# Reading an Interface Swap by Swap: A Nanobody on a Cofactor-Biosynthesis Protein

The target is the dinitrogenase iron-molybdenum cofactor biosynthesis protein from *Sediminispirochaeta*, possibly one domain of it. The binder is a nanobody. All structures and effects described here are predicted by computation; none has been measured.

Target sequence: MIICITASGREESSQQDPRFGRCEAFYLFDDTKKEGRFIDNPFKNAVGGAGVRAAELIVKEGASRLVSGQIGPNAWDVLKEAGIRVFSSKEANIRAALEAFLAGNLSEVEAPGPAGHK

Starting nanobody sequence: QVQLQESGGGLVQAGGSLRLSCAASGSISSNYEMGWYRQAPGKEREFVATILDPDNPSYADSVKGRFTISRDNAKNTVYLQMNSLKPEDTAVYYCAVLSINGDTPGEGDNYWGQGTQVTVSS

Structure prediction before any mutation:
């Protein structure tokens, strides 16, 4: 399976980014191959729709698990339609969050966060 | 509800400087990004700079090293210091408060000001 973690940089020592749609980067770990890679978030600075576009991106990248901060209802609908399960982390960096996920120590998120301001 | 008011635009010669300000009224938390976008005639609105907190500014490549974004949370105000201005910087500059969730498609997930004109003469 492929696990996606929102990242504030491009190293495993980078902090997890609390933003989903506007995070700096995505860490994609293939648990079968034991290999990870970073991709830039091209929607970080989008005029709008960043969350839905980010969700579509990680679906396209083949993620089945997501470790993230708050996710709005429209991005949530995309993730759930694709069967992606979402988790939260209290860990400070990407490596720690990944290890906690693999150990089964992260809480699953069962509902979306609030919509953005209008 | 958030309302945004830009100021500080105007006419300046190439190589000059301007400082834009954007005051927000209503509820703004320190967890919201604020920023500046710009739109030249006949072009799409494009990213200029955003700031989540003082340690996390972000800039478009075309303005790095020339523009500096800052915010004053006590005044609910974001600033854009624009130095070494070029004719290519001519645009209407819009202040924005950006949704941290990024959830709503289109421009509706952000609050926008009415814009301030910046014109850089050659």
């Amino acid at each position: 399976m492929i696990i996606c973690i929102t990242a504030s940089g491009r190293e495993e020592s980078s902090q997890q980014d609390p933003r989903f749609g506007r995070c700096e980067a995505f860490y994609l770990f293939d648990d079968t191959k034991k290999e990870g890679r970073f991709i830039d978030n091209p929607f970080k600075n989008a005029v709008g729709g960043a969350g839905v576009r980010a969700a579509e991106l990680i679906v396209k990248e083949g993620a089945s698990r997501l470790v993230s901060g708050q996710i709005g209802p429209n991005a949530w609908d995309v993730l759930k339609e694709a069967g992606i399960r979402v988790f939260s982390s209290k860990e400070a960096n990407i490596r720690a969050a990944l290890e906690a996920f693999l150990a089964g120590n992260l809480s699953e998120v069962e509902a979306p966060g609030p919509a953005g301001h209008k | 509800q958030v309302q945004l008011q830009e100021s500080g635009g105007g006419l300046v010669q190439a190589g000059g400087s301007l400082r834009l300000s954007c005051a927000a009224s209503g509820s703004i938390s320190s967890n919201y990004e604020m920023g500046w976008y710009r739109q030249a005639p006949g072009k799409e609105r494009e990213f200029v700079a955003t700031i989540l907190d003082p340690d996390n500014p972000s800039y478009a490549d075309s303005v790095k090293g020339r523009f500096t974004i800052s915010r004053d949370n006590a005044k609910n105000t974001v600033y854009l210091q624009m130095n070494s201005l070029k004719p290519e910087d001519t645009a209407v500059y819009y202040c924005a408060v950006l949704s941290i969730n990024g959830d709503t498609p289109g421009e509706g997930d952000n609050y926008w000001g009415q814009g301030t004109q910046v014109t850089v003469s050659s």

Numbering runs straight along each chain as shown, not by an antibody scheme.

The site is built mostly from target loops: Pro18 to Cys23, Lys44 to Gly49, and Gln70 to Gly72, with the helix residues Pro73 to Ala75 alongside. It is rich in positive charge (Arg19, Arg22, Lys44), with one acidic residue, Glu24, among them. In the starting model, the binder's Glu33 and Asp109 form salt bridges with target Arg19 and Arg22. Binder Asp103 lies against Gly72, Pro73 and Asn74, and its side chain hydrogen-bonds to Asn74 and to the backbone of Asn74 and Ala75. Framework residues Tyr37, Phe47 and Trp112 cover Asn45 and Val47. This is the first working design.

## Mutant 1: N56H, S58R, L98V

Two swaps fall in CDR2 and one in CDR3. Asn56 has no steady target contact, Ser58 hydrogen-bonds to target Lys44, and Leu98 grazes Arg22. The trio is predicted to be harmless, and the working design stays as it was. Arg58 now hydrogen-bonds to Asn45 and to the backbone of Lys44, but it sits near Arg19 and Arg22. Repulsion between like charges may offset the new bonds.

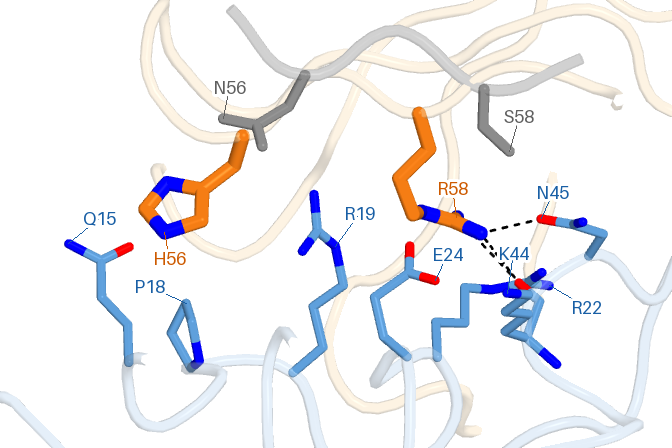
S58R and N56H near target Arg19, Arg22, Glu24, Lys44 and Asn45, with the old side chains gray, the new ones orange and the target blue. Throughout, dashed lines are the polar contacts of just the one model drawn; the text counts only contacts that most of the models share.

## Mutant 2: S58I, D103Q, E107M

Ser58 bonds to target Lys44, Asp103 holds the Asn74 region, and Glu107 rests on Val47. Together the swaps are predicted to be harmful, so the working design is kept. The model gives no trustworthy placement, so new contacts cannot be read. One plausible factor is that Gln103 lacks the negative charge of Asp.

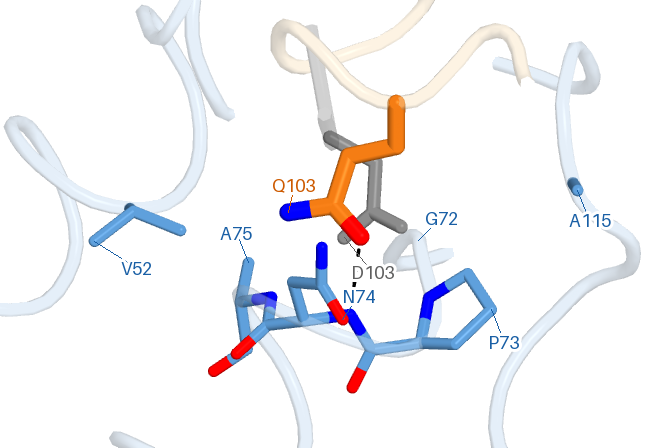
D103Q near target Gly72, Pro73, Asn74 and Ala75.

## Mutant 3: N56H, N101S

Asn56 still has no steady partner. Asn101, in CDR3, lies against target Gly72 and hydrogen-bonds to the backbone of Pro114. This pair is predicted to be harmless, and neither swap is carried forward. His56 gains a hydrogen bond to Ser8, while Ser101 trades its old contacts for a backbone-to-backbone bond with Gly21. Gains and losses appear to balance.

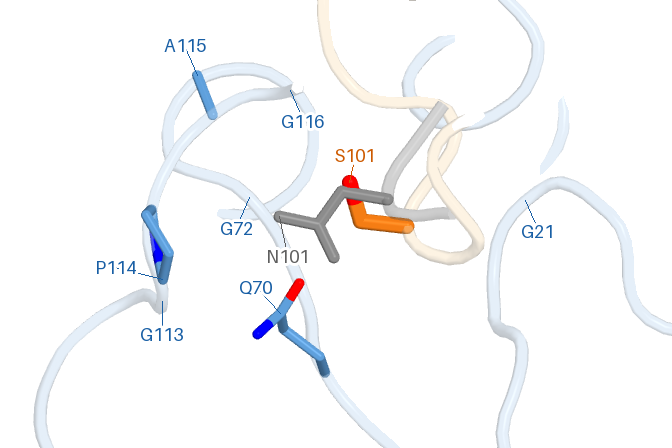
N101S near target Gly21, Gln70, Gly72 and Pro114.

## Mutant 4: S58W, D103M

The same two binder positions, 58 and 103, change again, putting at stake the bond to target Lys44 and the cluster around Asn74. The prediction is harmful, and the working design stands. Again no reliable placement emerges. Met103 cannot replace the hydrogen bonds of Asp103 through its side chain, which may contribute, though Trp58 changes at the same time.

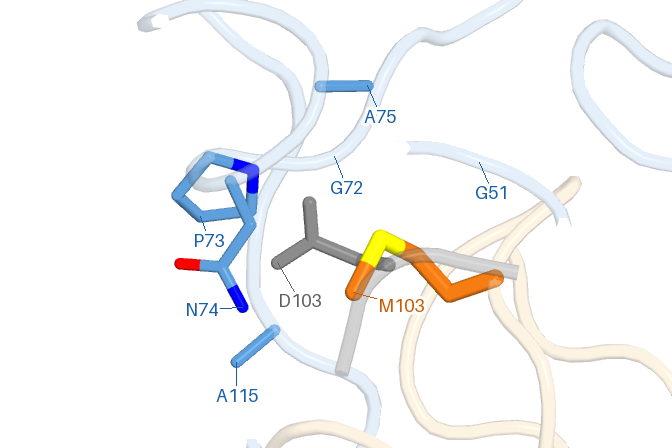
D103M near target Gly72, Pro73, Asn74 and Ala75.

## Mutant 5: S58R, G106Q, N110V

Ser58 bonds to target Lys44, Gly106 skims Val47 to Gly49, and Asn110 hydrogen-bonds to the backbone of Val47. This combination is predicted to be strongly helpful and becomes the working design, with all three swaps carried forward. Arg58 forms a salt bridge with Glu24 and hydrogen-bonds to Asn45 and to the backbone of Arg22 and Lys44. Gln106 and Val110 make only light contact. The salt bridge, absent in mutant 1, may outweigh the nearby positive charges, but the three swaps are not separated.

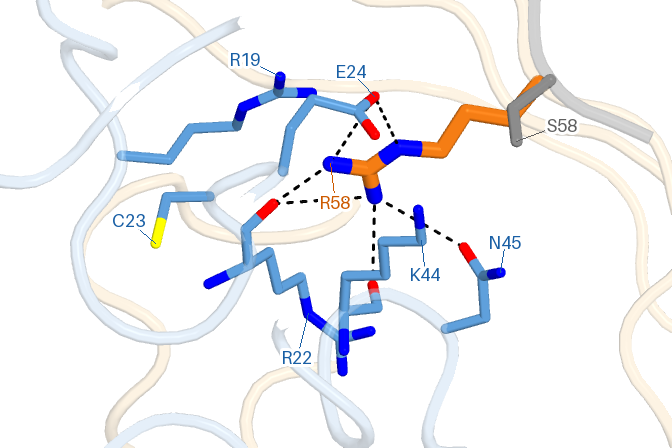
S58R near target Arg19, Arg22, Glu24, Lys44 and Asn45.

## Mutant 6: R58E, P105H

Arg58 now holds target Glu24, Asn45 and the backbone of Arg22 and Lys44; Pro105 only grazes Asn74. Swapping both is predicted to be strongly harmful, and the working design is unchanged. The model offers no dependable placement. A negative side chain at 58 would be expected to repel Glu24 rather than pair with it.

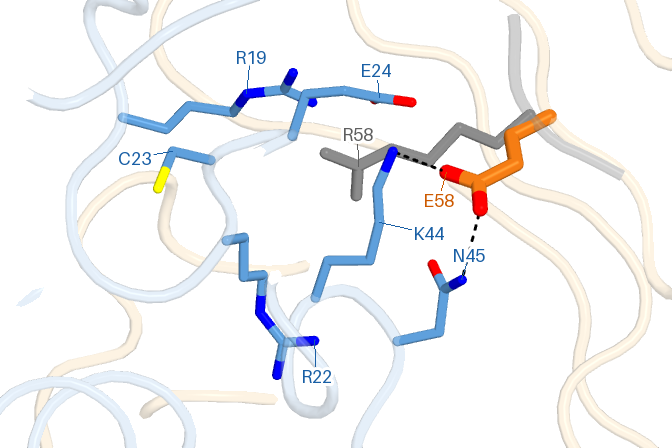
R58E near target Arg19, Arg22, Glu24, Lys44 and Asn45.

## Mutant 7: R58H, I100F, D109N

Arg58 pairs with target Glu24, Ile100 lies against Arg19, and Asp109 pairs with Arg22. The prediction for the three together is strongly harmful, so none is kept. His58 reaches only Arg19, Phe100 spreads over Pro18, Arg19 and Gln70, and Asn109 turns to His117. Binder Glu33 gains a salt bridge with Arg22, yet the loss of two others probably costs more.

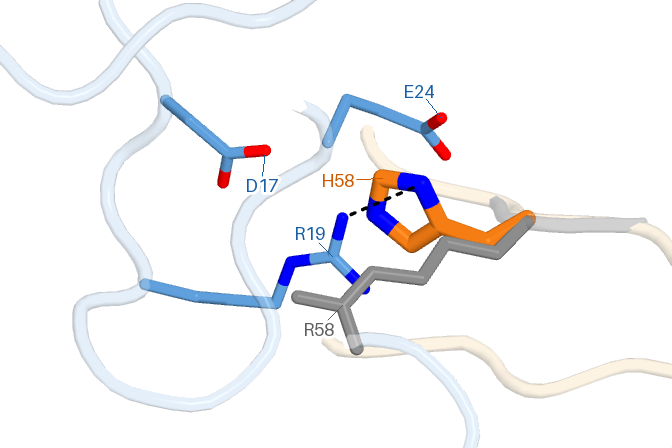
R58H near target Asp17, Arg19 and Glu24, with the old binder laid onto the new pose.

## Mutant 8: I100D, V110D

Ile100 lies against target Arg19, and Val110 lightly touches Arg22 and Val47. Placing Asp at both positions is predicted to be strongly harmful; the working design remains. Asp100 stays against Arg19 and gains a backbone-to-backbone bond with Gly21, while Asp110 finds no steady partner. These contacts do not explain so large a drop.

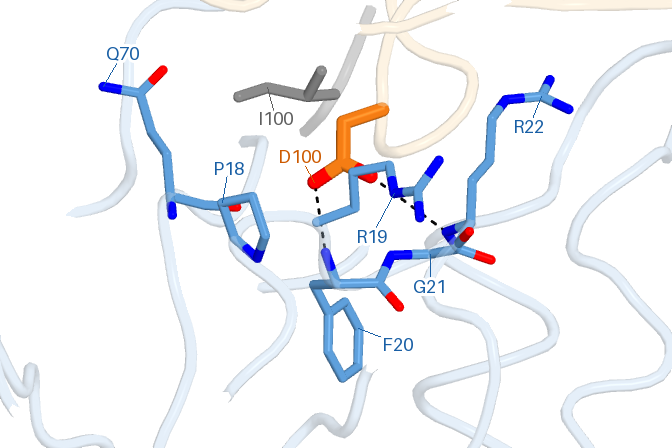
I100D near target Pro18, Arg19, Phe20, Gly21 and Gln70.

## Mutant 9: L98E, D103N, D109E

Leu98 lies against target Arg22, Asp103 bonds to Asn74, and Asp109 pairs with Arg22. As a set, these swaps are predicted to be strongly harmful and are dropped. The whole binder shifts. Glu98 gains a salt bridge with Arg22, but Asn103 and Glu109 have no steady contact. One new charge pair probably cannot repay the lost anchors.

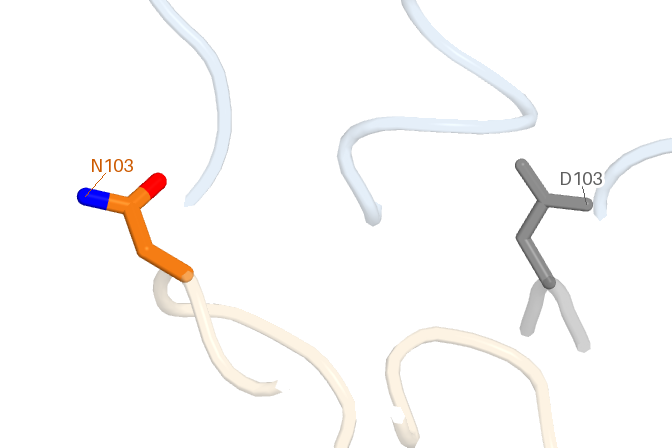
D103N, with the old binder laid onto the new pose and no target residue close enough to be drawn.

## Mutant 10: N56R, R58F, V110N

Asn56 is idle, Arg58 pairs with target Glu24, and Val110 brushes Arg22 and Val47. The outcome is predicted to be strongly harmful, leaving the working design in place. Arg56 makes only glancing contacts, Phe58 lies against Arg19 and Glu24, and Asn110 bonds to the backbone of Val47. Phe58 is uncharged, so it cannot replace the salt bridge, a likely part of the loss.

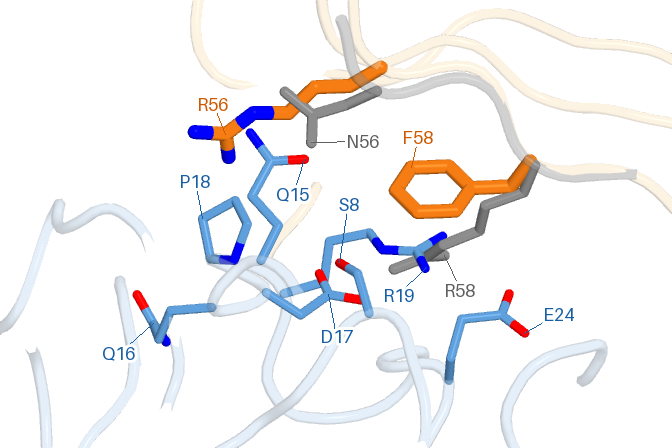
R58F and N56R near target Gln15, Pro18, Arg19 and Glu24, with the old binder laid onto the new pose.

## Mutant 11: R58N, T104H, Y111N

Here Arg58 and its bonds to target Glu24 and Asn45 are at stake, along with Thr104, which grazes Asn74, and Tyr111, which lies against His117. The trio is predicted to be strongly harmful and goes no further. Asn58 keeps only the bond to Asn45, while His104 and Asn111 both bond to the backbone of His117. Those additions probably do not make up for the missing salt bridge.

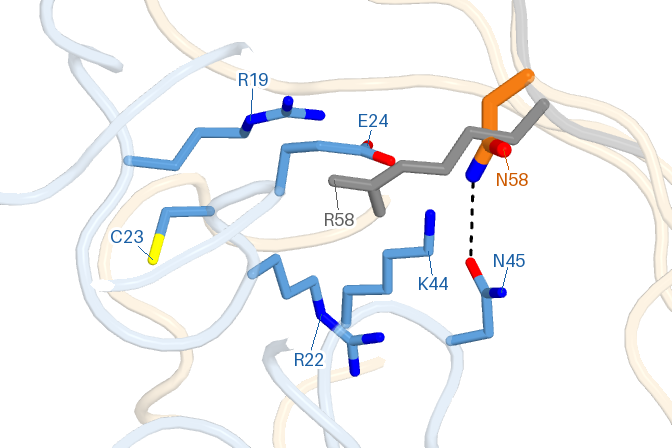
R58N near target Arg19, Arg22, Glu24, Lys44 and Asn45.

## Mutant 12: D103L, G108M, D109T

Asp103 bonds to target Asn74, Gly108 shares a backbone-to-backbone bond with Gly49, and Asp109 pairs with Arg22. Changing all three is predicted to be strongly harmful, and the working design holds. No placement can be trusted. Neither Leu103 nor Thr109 carries the negative charge it replaces, which may be part of the cause.

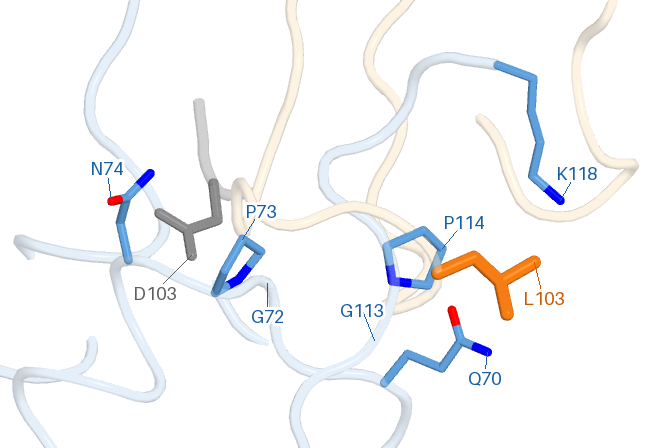
D103L near target Gln70, Gly72, Pro73 and Asn74, with the variant laid onto the earlier design's pose.

## Mutant 13: N56R, R58K, Q106G

Asn56 has no partner, Arg58 pairs with target Glu24, and Gln106 grazes Asn74. These swaps are predicted to be harmful, though less severely than several before them, and are not adopted. Lys58 stays positive and bonds to Asn45, but the model shows no salt bridge with Glu24. Charge alone, it seems, does not reproduce what Arg does here.

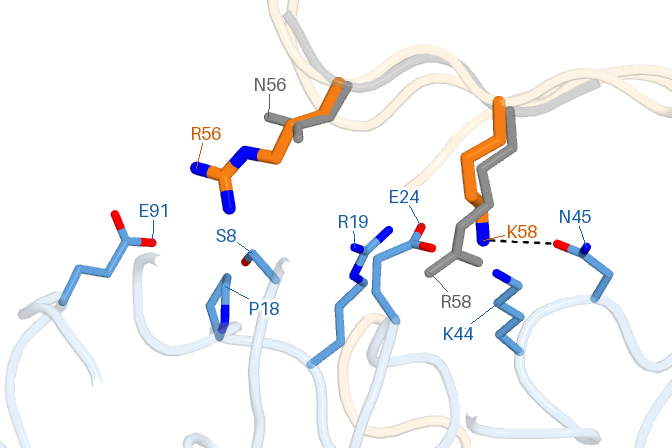
R58K and N56R near target Arg19, Glu24, Lys44 and Asn45.

## Mutant 14: G102N, Y111V

Gly102 shares a backbone-to-backbone bond with target Gly51, and Tyr111 lies against His117. The pair is predicted to be harmless, and the working design stays put. Both contacts disappear, and Asp103 loses its hydrogen bond to the Asn74 side chain. These contacts may therefore contribute little to the prediction.

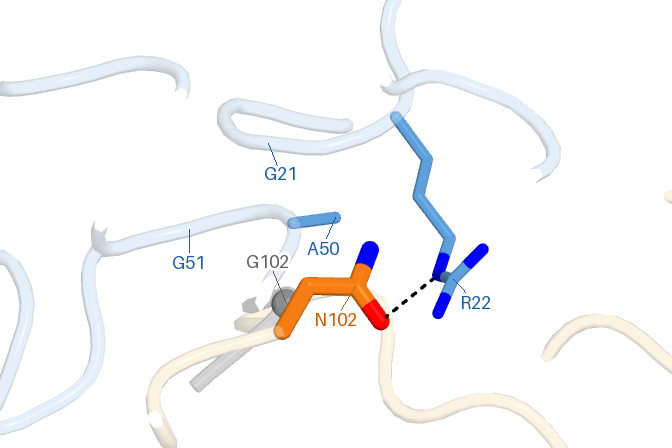
G102N near target Gly21, Arg22, Ala50 and Gly51.

## Mutant 15: S27R, Y32F, T104I

Ser27 and Tyr32, in CDR1, have no steady target contact, and Thr104 only grazes Asn74. The prediction is again harmless, with nothing carried forward. None of the new side chains finds a steady partner, which fits the lack of effect.

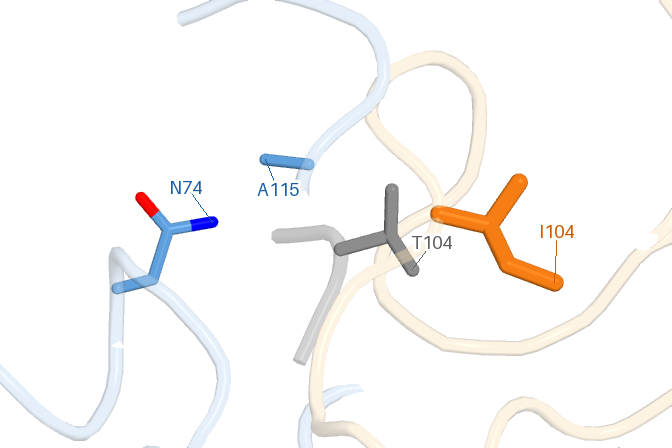
T104I near target Asn74 and Ala115.

## Mutant 16: N101S, E107R

Asn101 lies against target Gln70, Ile71 and Gly72 and hydrogen-bonds to the backbone of Pro114; Glu107 has no steady contact. Making both swaps is predicted to be helpful, and both enter the working design. Ser101 gains a backbone-to-backbone bond with Gly21 and stays against Gln70 and Ile71. Arg107 remains without a partner, while Pro105 now meets Pro73. The smaller Ser may let the loop settle better, but the swaps are not tested apart.

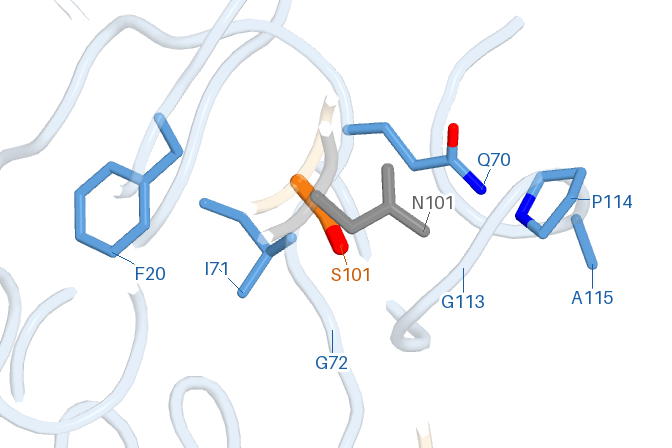
N101S near target Phe20, Gln70, Ile71, Gly72 and Pro114.

## Mutant 17: N56H, I100V

Asn56 is free of steady contact, while Ile100 covers target Pro18, Arg19 and Gln70. The two swaps are predicted to be strongly harmful, and the working design is retained. Val100 touches only Arg19, consistent with its smaller side chain, and His56 makes only light contacts. That loss seems modest beside the size of the drop.

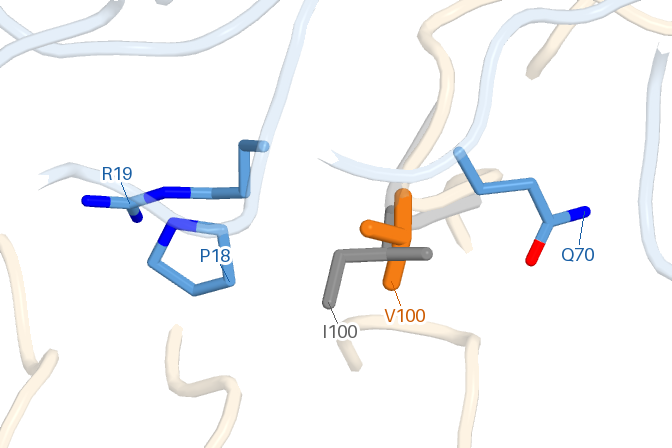
I100V near target Pro18, Arg19 and Gln70.

## Mutant 18: N56H, L98V

His56 is tried again, now with a trim at Leu98, which lies against target Arg22. The result is predicted to be strongly harmful, so the working design does not change. Val98 still meets Arg22, but binder Leu52 leaves Arg19 and Ile100 leaves Pro18. The direct contacts do not explain the result, especially as the same two swaps were harmless alongside S58R in mutant 1.

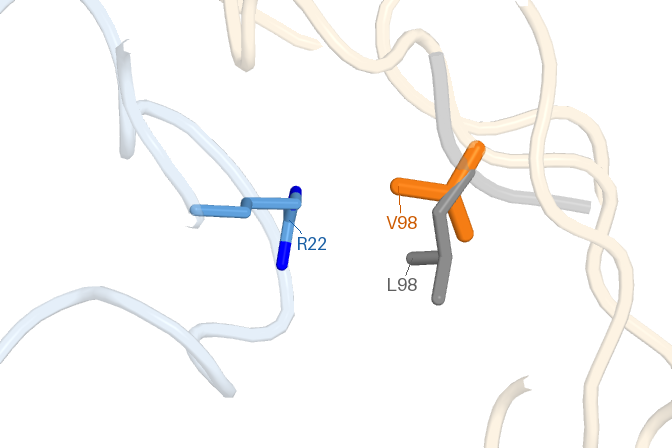
L98V near target Arg22.

## Mutant 19: N56H, I100V, V110L

Asn56 is idle, Ile100 covers target Pro18, Arg19 and Gln70, and Val110 brushes Arg22 and Val47. The trio is predicted to be strongly harmful and is set aside. His56 meets Pro18 and Leu110 meets Val47, but Val100 keeps only Arg19, and binder Arg45, Ser101 and Pro105 each lose a contact. The bulk added at 110 may disturb its neighbors.

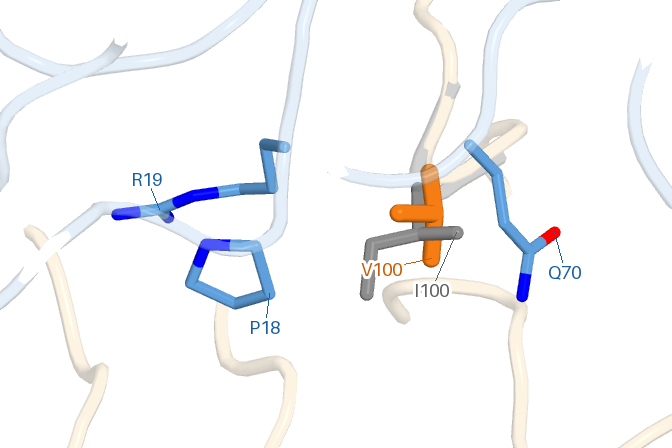
I100V near target Pro18, Arg19 and Gln70.

## The best design

The best design is the working design from mutant 16. It carries S58R, N101S, G106Q, E107R and N110V, and relative to the start these are together predicted to be strongly helpful.

Best nanobody sequence: QVQLQESGGGLVQAGGSLRLSCAASGSISSNYEMGWYRQAPGKEREFVATILDPDNPRYADSVKGRFTISRDNAKNTVYLQMNSLKPEDTAVYYCAVLSISGDTPQRGDVYWGQGTQVTVSS

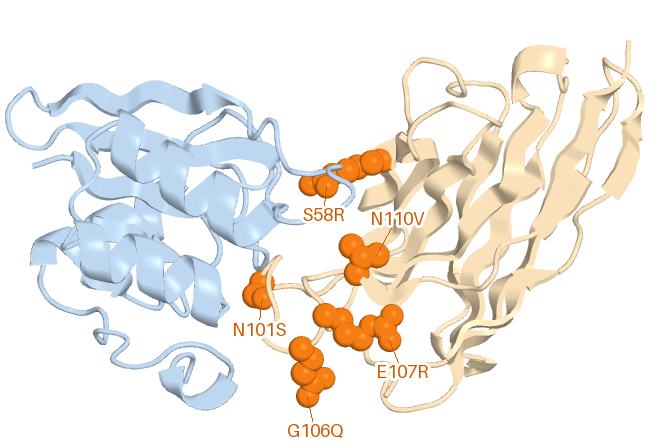
The whole final complex, with the target pale blue, the binder pale orange, and the side chains that differ from the start shown as orange spheres.

## What this target wants from a binder

The predictions favor matching charge with care. Binder position 58 favors Arg, which can pair with target Glu24 while bonding to Asn45 and the nearby backbone. Once Arg58 is in place, Glu, His, Phe, Asn and Lys all appear in losing combinations. Arg58 is not sufficient by itself, since mutant 1 gained nothing.

Positions 103 and 109 favor Asp, the first for the Asn74 region and the second for Arg22. Every replacement tried there belongs to a harmful set, even Glu109, which keeps the charge. Each came with other swaps, so the individual costs are unknown.

Position 100 favors Ile, a greasy side chain that covers Pro18, Arg19 and Gln70; Phe, Asp and Val all occur in losing sets. Position 101 accepts a small Ser, which was harmless in one background and part of a gain in another. At 110, Val belongs to the best design, while Asp, Asn and Leu each accompany losses from it.

Some positions look forgiving: 27 and 32 tolerate the swaps tried, as do 102 and 111 when changed to Asn and Val. Position 56 is best left as Asn, since His and Arg never improve a design, though neither was tested alone. Above all, the predictions advise against giving up the charge pairs with Glu24 and Arg22 for a few extra contacts elsewhere.